The binder covers a patchwork of strands, loops and helices, with both hydrophobic and charged side chains, on the surface of its target, a DUF4156 domain-containing protein from Oceanospirillaceae. All structures here are predicted, and verdicts on binding come from scoring those models rather than from measurement.

Target sequence: MHAVARKWLVASGVSVVLSGCVMMSAPELDFKGIVVNKKEPPEACAPKGNLVATAIAMIESIGDDPVALNREAMQDLINQADRAKANYVYVADHRQYSNNPRKNLVSRVVMKANAFYCPSLDIAKE

Starting minibinder: QKEPRKQYSEIFLIQVVLENDDDDDDDMDEEEKEIKAKLTEILKKIEEYEDENGIEFANVDEKLIKELRKYFKKYEKKLKRRFRRRVRRLLRQ

Predicted complex (target, then binder):
Amino acid sequence: MHAVARKWLVASGVSVVLSGCVMMSAPELDFKGIVVNKKEPPEACAPKGNLVATAIAMIESIGDDPVALNREAMQDLINQADRAKANYVYVADHRQYSNNPRKNLVSRVVMKANAFYCPSLDIAKE
Amino acid sequence: QKEPRKQYSEIFLIQVVLENDDDDDDDMDEEEKEIKAKLTEILKKIEEYEDENGIEFANVDEKLIKELRKYFKKYEKKLKRRFRRRVRRLLRQ
Repeated sequence: MHAVARKWLVASGVSVVLSGCVMMSAPELDFKGIVVNKKEPPEACAPKGNLVATAIAMIESIGDDPVALNREAMQDLINQADRAKANYVYVADHRQYSNNPRKNLVSRVVMKANAFYCPSLDIAKE
Repeated sequence: QKEPRKQYSEIFLIQVVLENDDDDDDDMDEEEKEIKAKLTEILKKIEEYEDENGIEFANVDEKLIKELRKYFKKYEKKLKRRFRRRVRRLLRQ
């Protein structure tokens, strides 16, 4: 951050105004051509291993919004599946944990999945 | 259609988010409840379409997917506002 001061400690005031520009969106997912689904893959898919993804809120006692944290866990799953040369991820178990009595403040997300390579996804639709 | 396969991953995200959003949250306004109800309706229609048309990953109705994306974007904005109100409330105690 270059503090281009205008020779006044009021430059602190300029910083205060700039701090009002809060980013509104969670990062977009990079799907990498990988399907993540609650349903088992078609029969013709080859297994590529088991995956576990975990996302933890920045401040666990407060939590994060569930969209942001689930996106983070999903991106982790997708990145693991990509490294395993899979194109399909069956999420067998999804759990959310809250350290706050209001459930929509989520402290941790855990996704347990099985990775697969499904030739039909690559050949027919590229 | 850019990447028809990504629609399934988008559906998954929306499903897990909605499964865990508490309907009796007193911070949820009527518009937000209506948006959630609409998302649930769209997801049900998508499931019925998949049940009728089978097992390949290609042909979920594009109109349903576009509608799902539209309403989820609205829902996400509402959820972020609820989240911010909750955080402010916790910090004030």

Each trial alters the baseline, the best binder so far. Residues belong to the binder unless marked as the target's.

## Trial 1

What does p.Phe57Leu do in the loop after helix 2?

Result: Predicted binding is unchanged. Phenylalanine rests against target Pro42, Tyr88 and Leu121, whereas the smaller leucine only grazes Leu121. Nearby Ile55 gains contact with target Tyr88, perhaps compensating. The baseline stays.

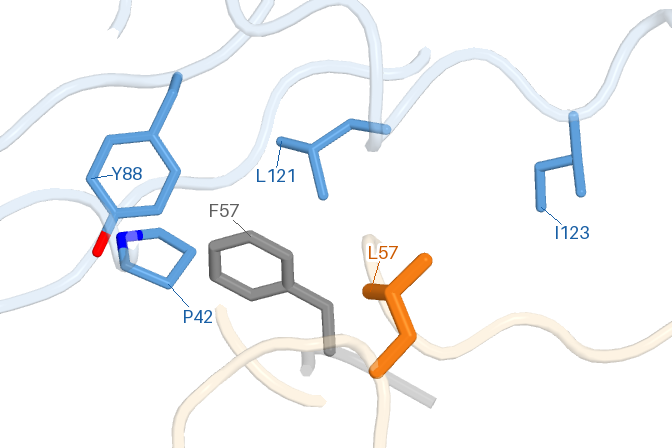
The p.Phe57Leu site with target Pro42, Tyr88 and Leu121, showing the old side chain in gray, the new in orange and target residues in blue. Throughout, dashed lines are the polar contacts of just the one model drawn; only those that persist from model to model count as bonds in the text.

## Trial 2

How does p.Tyr8Ile fare in helix 1?

Result: The score is about level. Tyrosine skims target Val35, Val36 and Asn37, while isoleucine sits against Val35 and Asn37. The closer fit brings no evident advantage and is not kept.

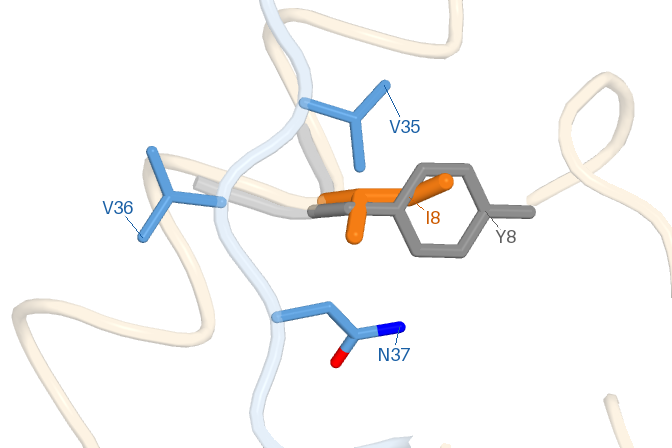
The p.Tyr8Ile site beside target Val35, Val36 and Asn37.

## Trial 3

What follows from p.Leu13Glu/p.Arg84Ile, in helices 1 and 3?

Result: This is a poorer predicted binder, and it is dropped. Leu13 lies against target Asn70, Arg71 and Met74. Glutamate loses Asn70, reaches Leu29 and forms a salt bridge with Arg71, but brings charge beside hydrophobic side chains, which may cost more than the bridge repays. Ile84 touches target Met23, where arginine had no steady partner. This trial alone cannot separate the two effects.

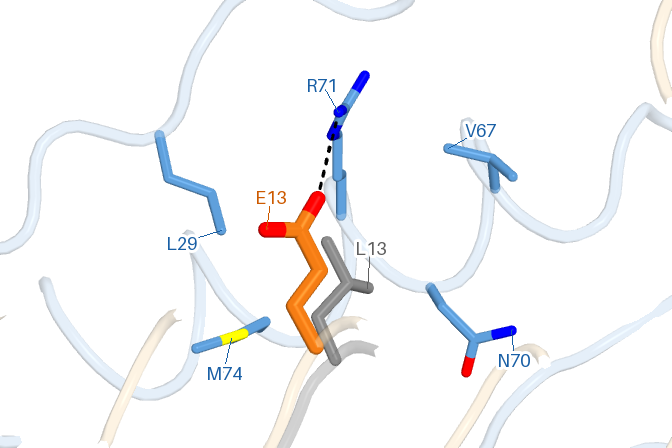
The p.Leu13Glu site with target Leu29, Asn70, Arg71 and Met74.

## Trial 4

Does p.Asp25Pro matter in the acidic loop after helix 1?

Result: Predicted binding holds steady. Proline removes a charge and restricts the backbone, but neither residue makes lasting contact with the target. Asp25 remains.

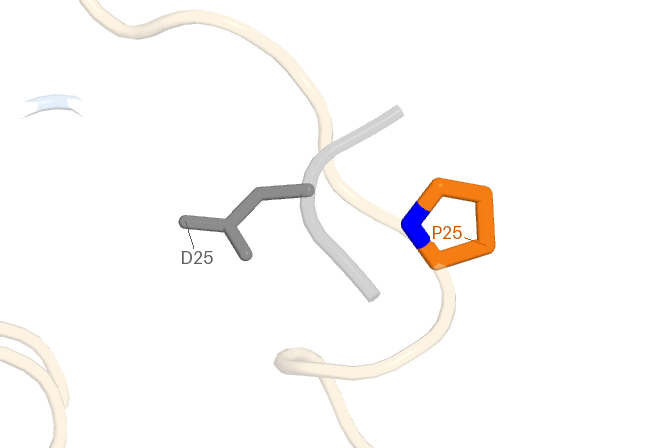
The p.Asp25Pro site, with the old binder overlaid on the new pose and no target residue close enough to draw.

## Trial 5

What does p.Arg84Ile do by itself?

Result: The modelled interface is about as good as before. Neither side chain engages the target consistently, so the touch on target Met23 does not recur. This points to p.Leu13Glu as the likely liability in trial 3. The baseline stands.

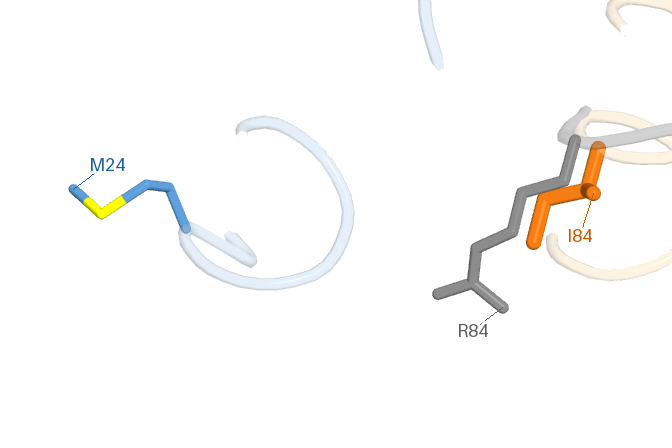
The p.Arg84Ile site near target Met24.

## Trial 6

How does helix 1 respond to p.Val16Tyr?

Result: The modelled interface deteriorates sharply. Valine fits against target Asn70 and His94; tyrosine keeps His94 but extends to Val91 and Met111. Meanwhile, Phe12 loses target Met111, Ser9 loses its hydrogen bond to the target's Ile34 backbone, and Phe83 loses target Gly63. The large ring seems to intrude on Phe12's space and unsettle the helix. Val16 stays.

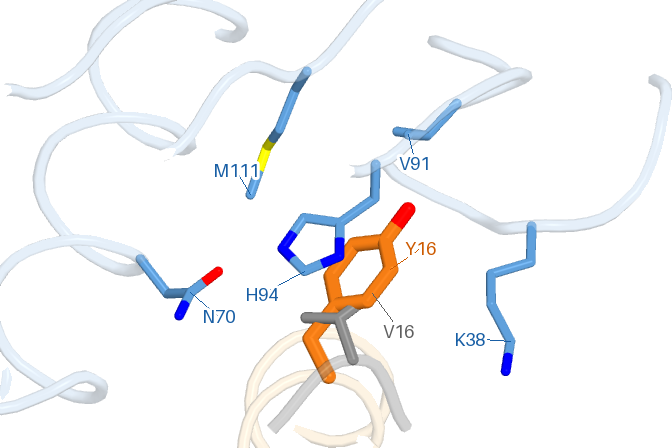
The p.Val16Tyr site among target Asn70, Val91, His94 and Met111.

## Trial 7

What comes of p.Glu50Arg/p.Leu90Ala, in helices 2 and 3?

Result: Predicted binding is essentially unchanged. Reversing the charge at position 50 removes a salt bridge to target Lys39. Leu90 only brushes target Asn100 and Leu105, and alanine similarly brushes Arg102. Tyr8 gains packing on target Val35. The bridge appears dispensable in this combination, which is not adopted.

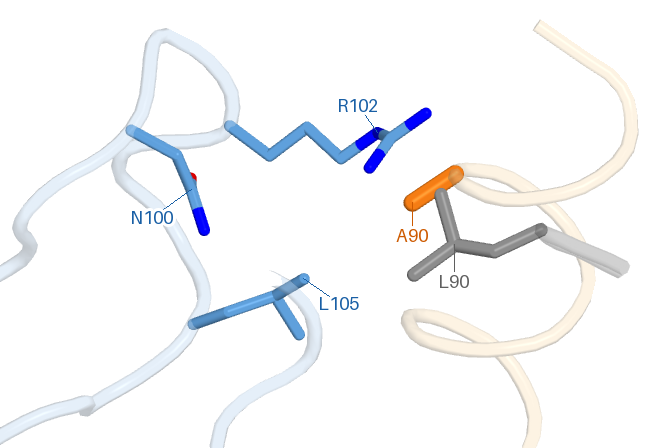
The p.Leu90Ala site near target Asn100, Arg102 and Leu105.

## Trial 8

What is the effect of p.Glu56Lys, in the loop after helix 2?

Result: The variant is neither superior nor inferior by the score. Both side chains lack a steady target partner, which probably explains why either charge is tolerated. Glu56 is retained.

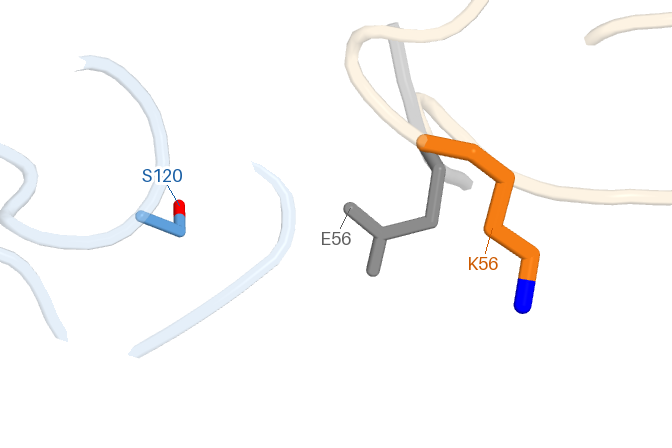
The p.Glu56Lys site near target Ser120.

## Trial 9

How does p.Asn20Thr/p.Glu56His perform, in helix 1 and that same loop?

Result: By the model, it is about equally likely to bind. Threonine preserves asparagine's packing on target Gln96 and adds a hydrogen bond to it. Unlike glutamate, His56 meets target Lys39, and its backbone hydrogen-bonds to target Asn37. However, Glu50 loses its bridge to target Lys39, and Phe57 loses target Leu121. Gains and losses may cancel, and neither substitution is kept.

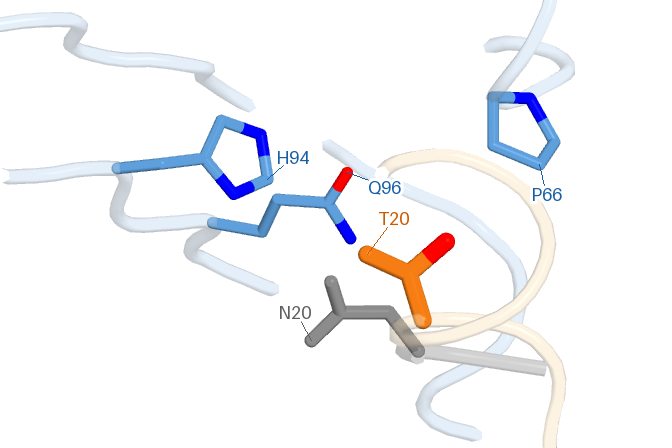
The p.Asn20Thr site with target Pro66, His94 and Gln96.

## Trial 10

What happens with p.Ser9Phe/p.Val17Trp, both in helix 1?

Result: Predicted binding is greatly reduced, and the pair is discarded. In the baseline, Ser9 touches target Phe31 and hydrogen-bonds to the backbone of target Ile34 and Val36, while Val17 meets target Val67. The variant cannot be placed reliably, so its contacts are unknown. Phenylalanine lacks serine's hydroxyl, and either new ring could crowd the interface, but neither substitution can be singled out.

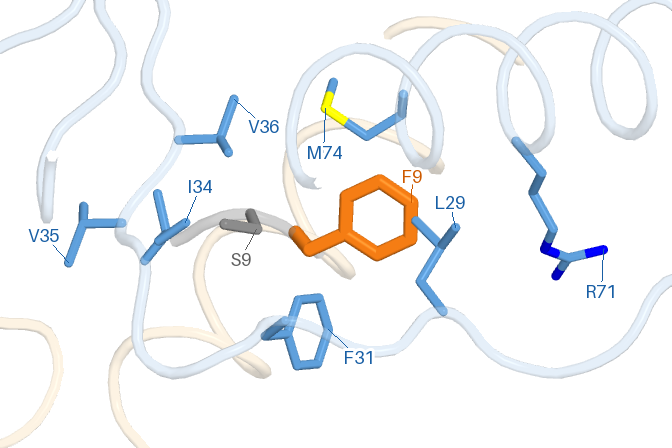
The p.Ser9Phe site with target Phe31, Ile34 and Val36.

## Trial 11

What does p.Phe83Tyr do in helix 3?

Result: The modelled interface improves, making this the new baseline. Phenylalanine lies along target Gly63, Asp64, Asp65 and Leu105; tyrosine keeps the last two and adds Pro66. Leu79 now reaches target Asp65, Val87 reaches target Leu105, and Arg86 hydrogen-bonds to the target's Asn104 backbone. No hydrogen bond appears for the added hydroxyl itself, so the gain plausibly comes from better seating of the helix against these partly polar loops.

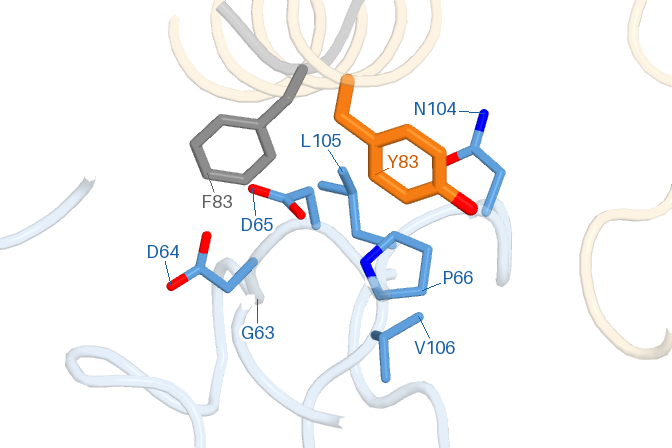
The p.Phe83Tyr site with target Asp65, Pro66, Asn104 and Leu105.

## Trial 12

How does p.Glu10Met/p.Glu76Asp, in helices 1 and 3, compare with the Tyr83 baseline?

Result: The two score much alike. Met10 only grazes target Phe31, against which glutamate packed. The shorter Asp76 keeps target Val67, but loses the salt bridge to target Arg71 and sits near the like charge of target Asp65. These contacts look less favorable and do not explain the tie. Both glutamates stay.

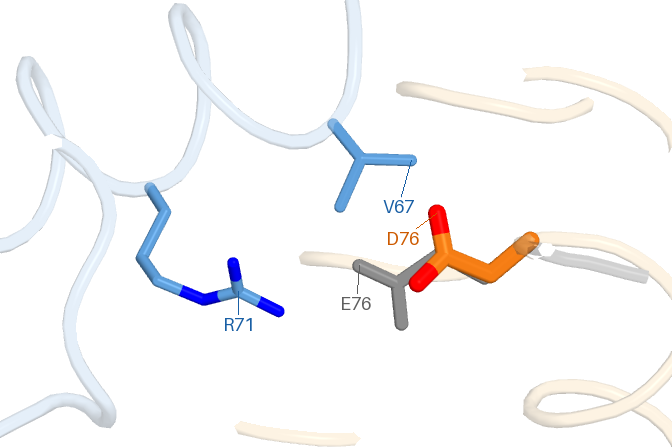
The p.Glu76Asp site beside target Val67 and Arg71.

## Trial 13

What follows from p.Phe12Asp in helix 1?

Result: The variant is far less likely to bind, by the model, and is set aside. Phe12 nestles among target Val36, Asn37, Lys38, Met74, Val91 and Met111. With aspartate, no dependable binding arrangement emerges. A short, charged side chain would leave this largely hydrophobic pocket unfilled and be costly to bury, suggesting that Phe12 is an anchor.

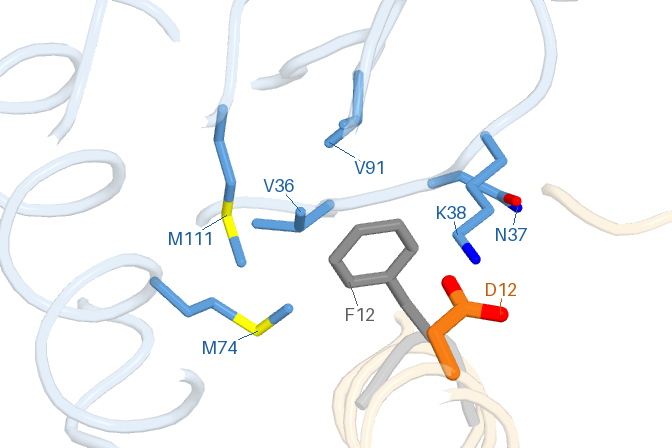
The p.Phe12Asp site among target Val36, Met74, Val91 and Met111.

## Trial 14

Does p.Ile55Val make a difference in the loop after helix 2?

Result: Predicted binding hardly moves. In this baseline, Ile55 rests on target Pro42 and Tyr88. Valine, one carbon smaller, holds neither, and Glu10 also loses target Phe31. These contacts appear to contribute little. Ile55 remains.

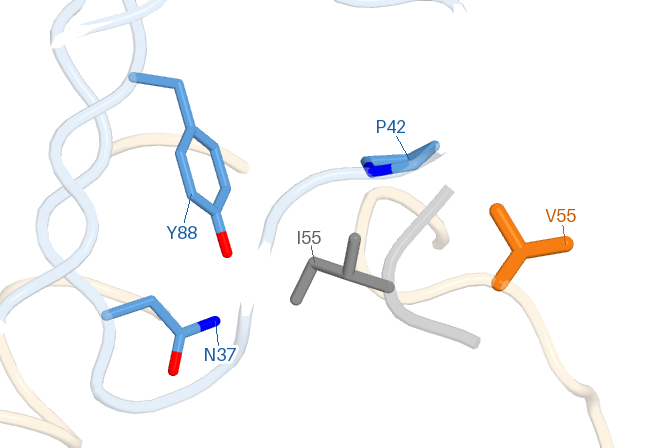
The p.Ile55Val site near target Pro42 and Tyr88.

## Trial 15

How does p.Gln15Asp fare in helix 1?

Result: It is an equivalent predicted binder. Glutamine leans on target Lys38, and aspartate turns that contact into a salt bridge. Glu19 already pairs with this lysine, which may limit the value of another acid. The baseline is unchanged.

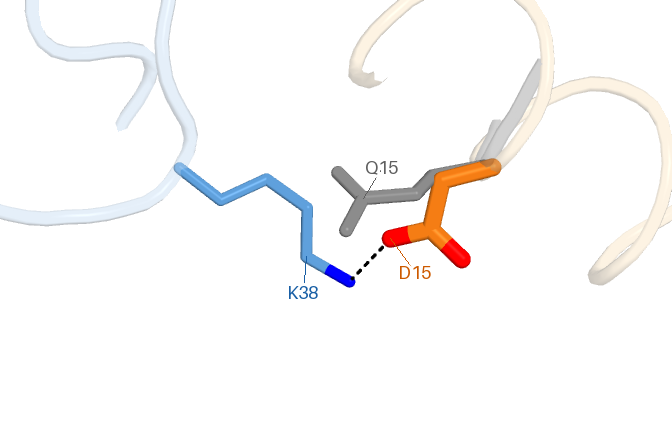
The p.Gln15Asp site beside target Lys38.

## Trial 16

What comes of p.Arg5Gln/p.Glu47Ile, in helices 1 and 2?

Result: The variant is superior by the score and becomes the baseline. Gln5 keeps arginine's contacts with target Val35 and Leu121 and adds Gly33. Ile47, like glutamate, only skims target Lys39, while Glu50 gains a hydrogen bond to target Asn37. A neutral side chain may suit the hydrophobic patch by position 5, but neither substitution is tested alone. The Gly33 contact also appears in trials 3, 5 and 8 without improvement, so it is an unconvincing explanation by itself.

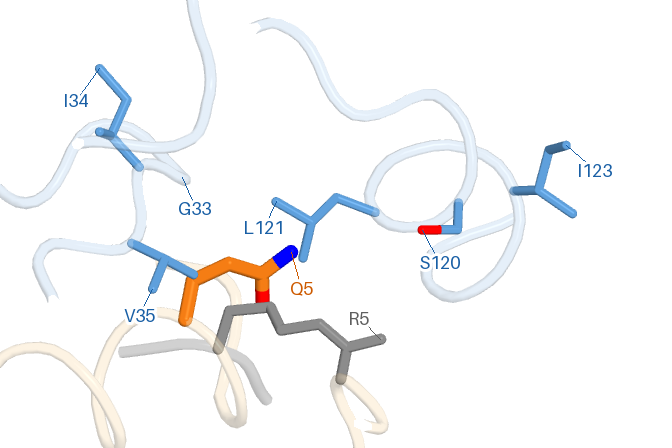
The p.Arg5Gln site with target Gly33, Val35 and Leu121.

## What the predictions favor

The best design carries p.Arg5Gln/p.Glu47Ile/p.Phe83Tyr. It is a far better predicted binder than the start, with a confidently modelled interface.

Final sequence: QKEPQKQYSEIFLIQVVLENDDDDDDDMDEEEKEIKAKLTEILKKIIEYEDENGIEFANVDEKLIKELRKYFKKYEKKLKRRYRRRVRRLLRQ

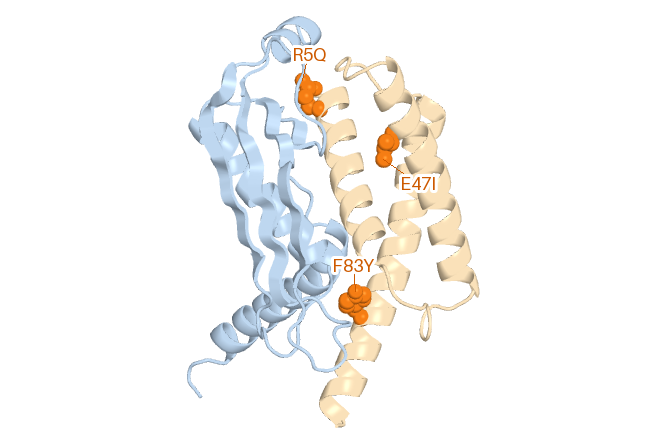
The final complex, with the target pale blue, the binder pale orange and side chains that differ from the start as orange spheres.

The predictions favor a closely fitted helix 1: a large hydrophobic ring at position 12 for the pocket around target Val36, Met74, Val91 and Met111, a compact residue at 16 and probably an uncharged, hydrophobic one at 13. Ser9, hydrogen-bonded to the target backbone, and Val17 are best left small, although they are only tested together.

In helix 3, tyrosine is preferred to phenylalanine at position 83, against target Asp65, Pro66 and Leu105. Gln5 and Ile47 are favored as a pair. Positions 25, 56 and 84 tolerate the substitutions tried, as do the hydrophobic loop positions 55 and 57, and extra salt bridges bring no evident gain. The main things to avoid are negative charge at 12 and probably 13, and bulky rings at 16 or at 9 and 17 together.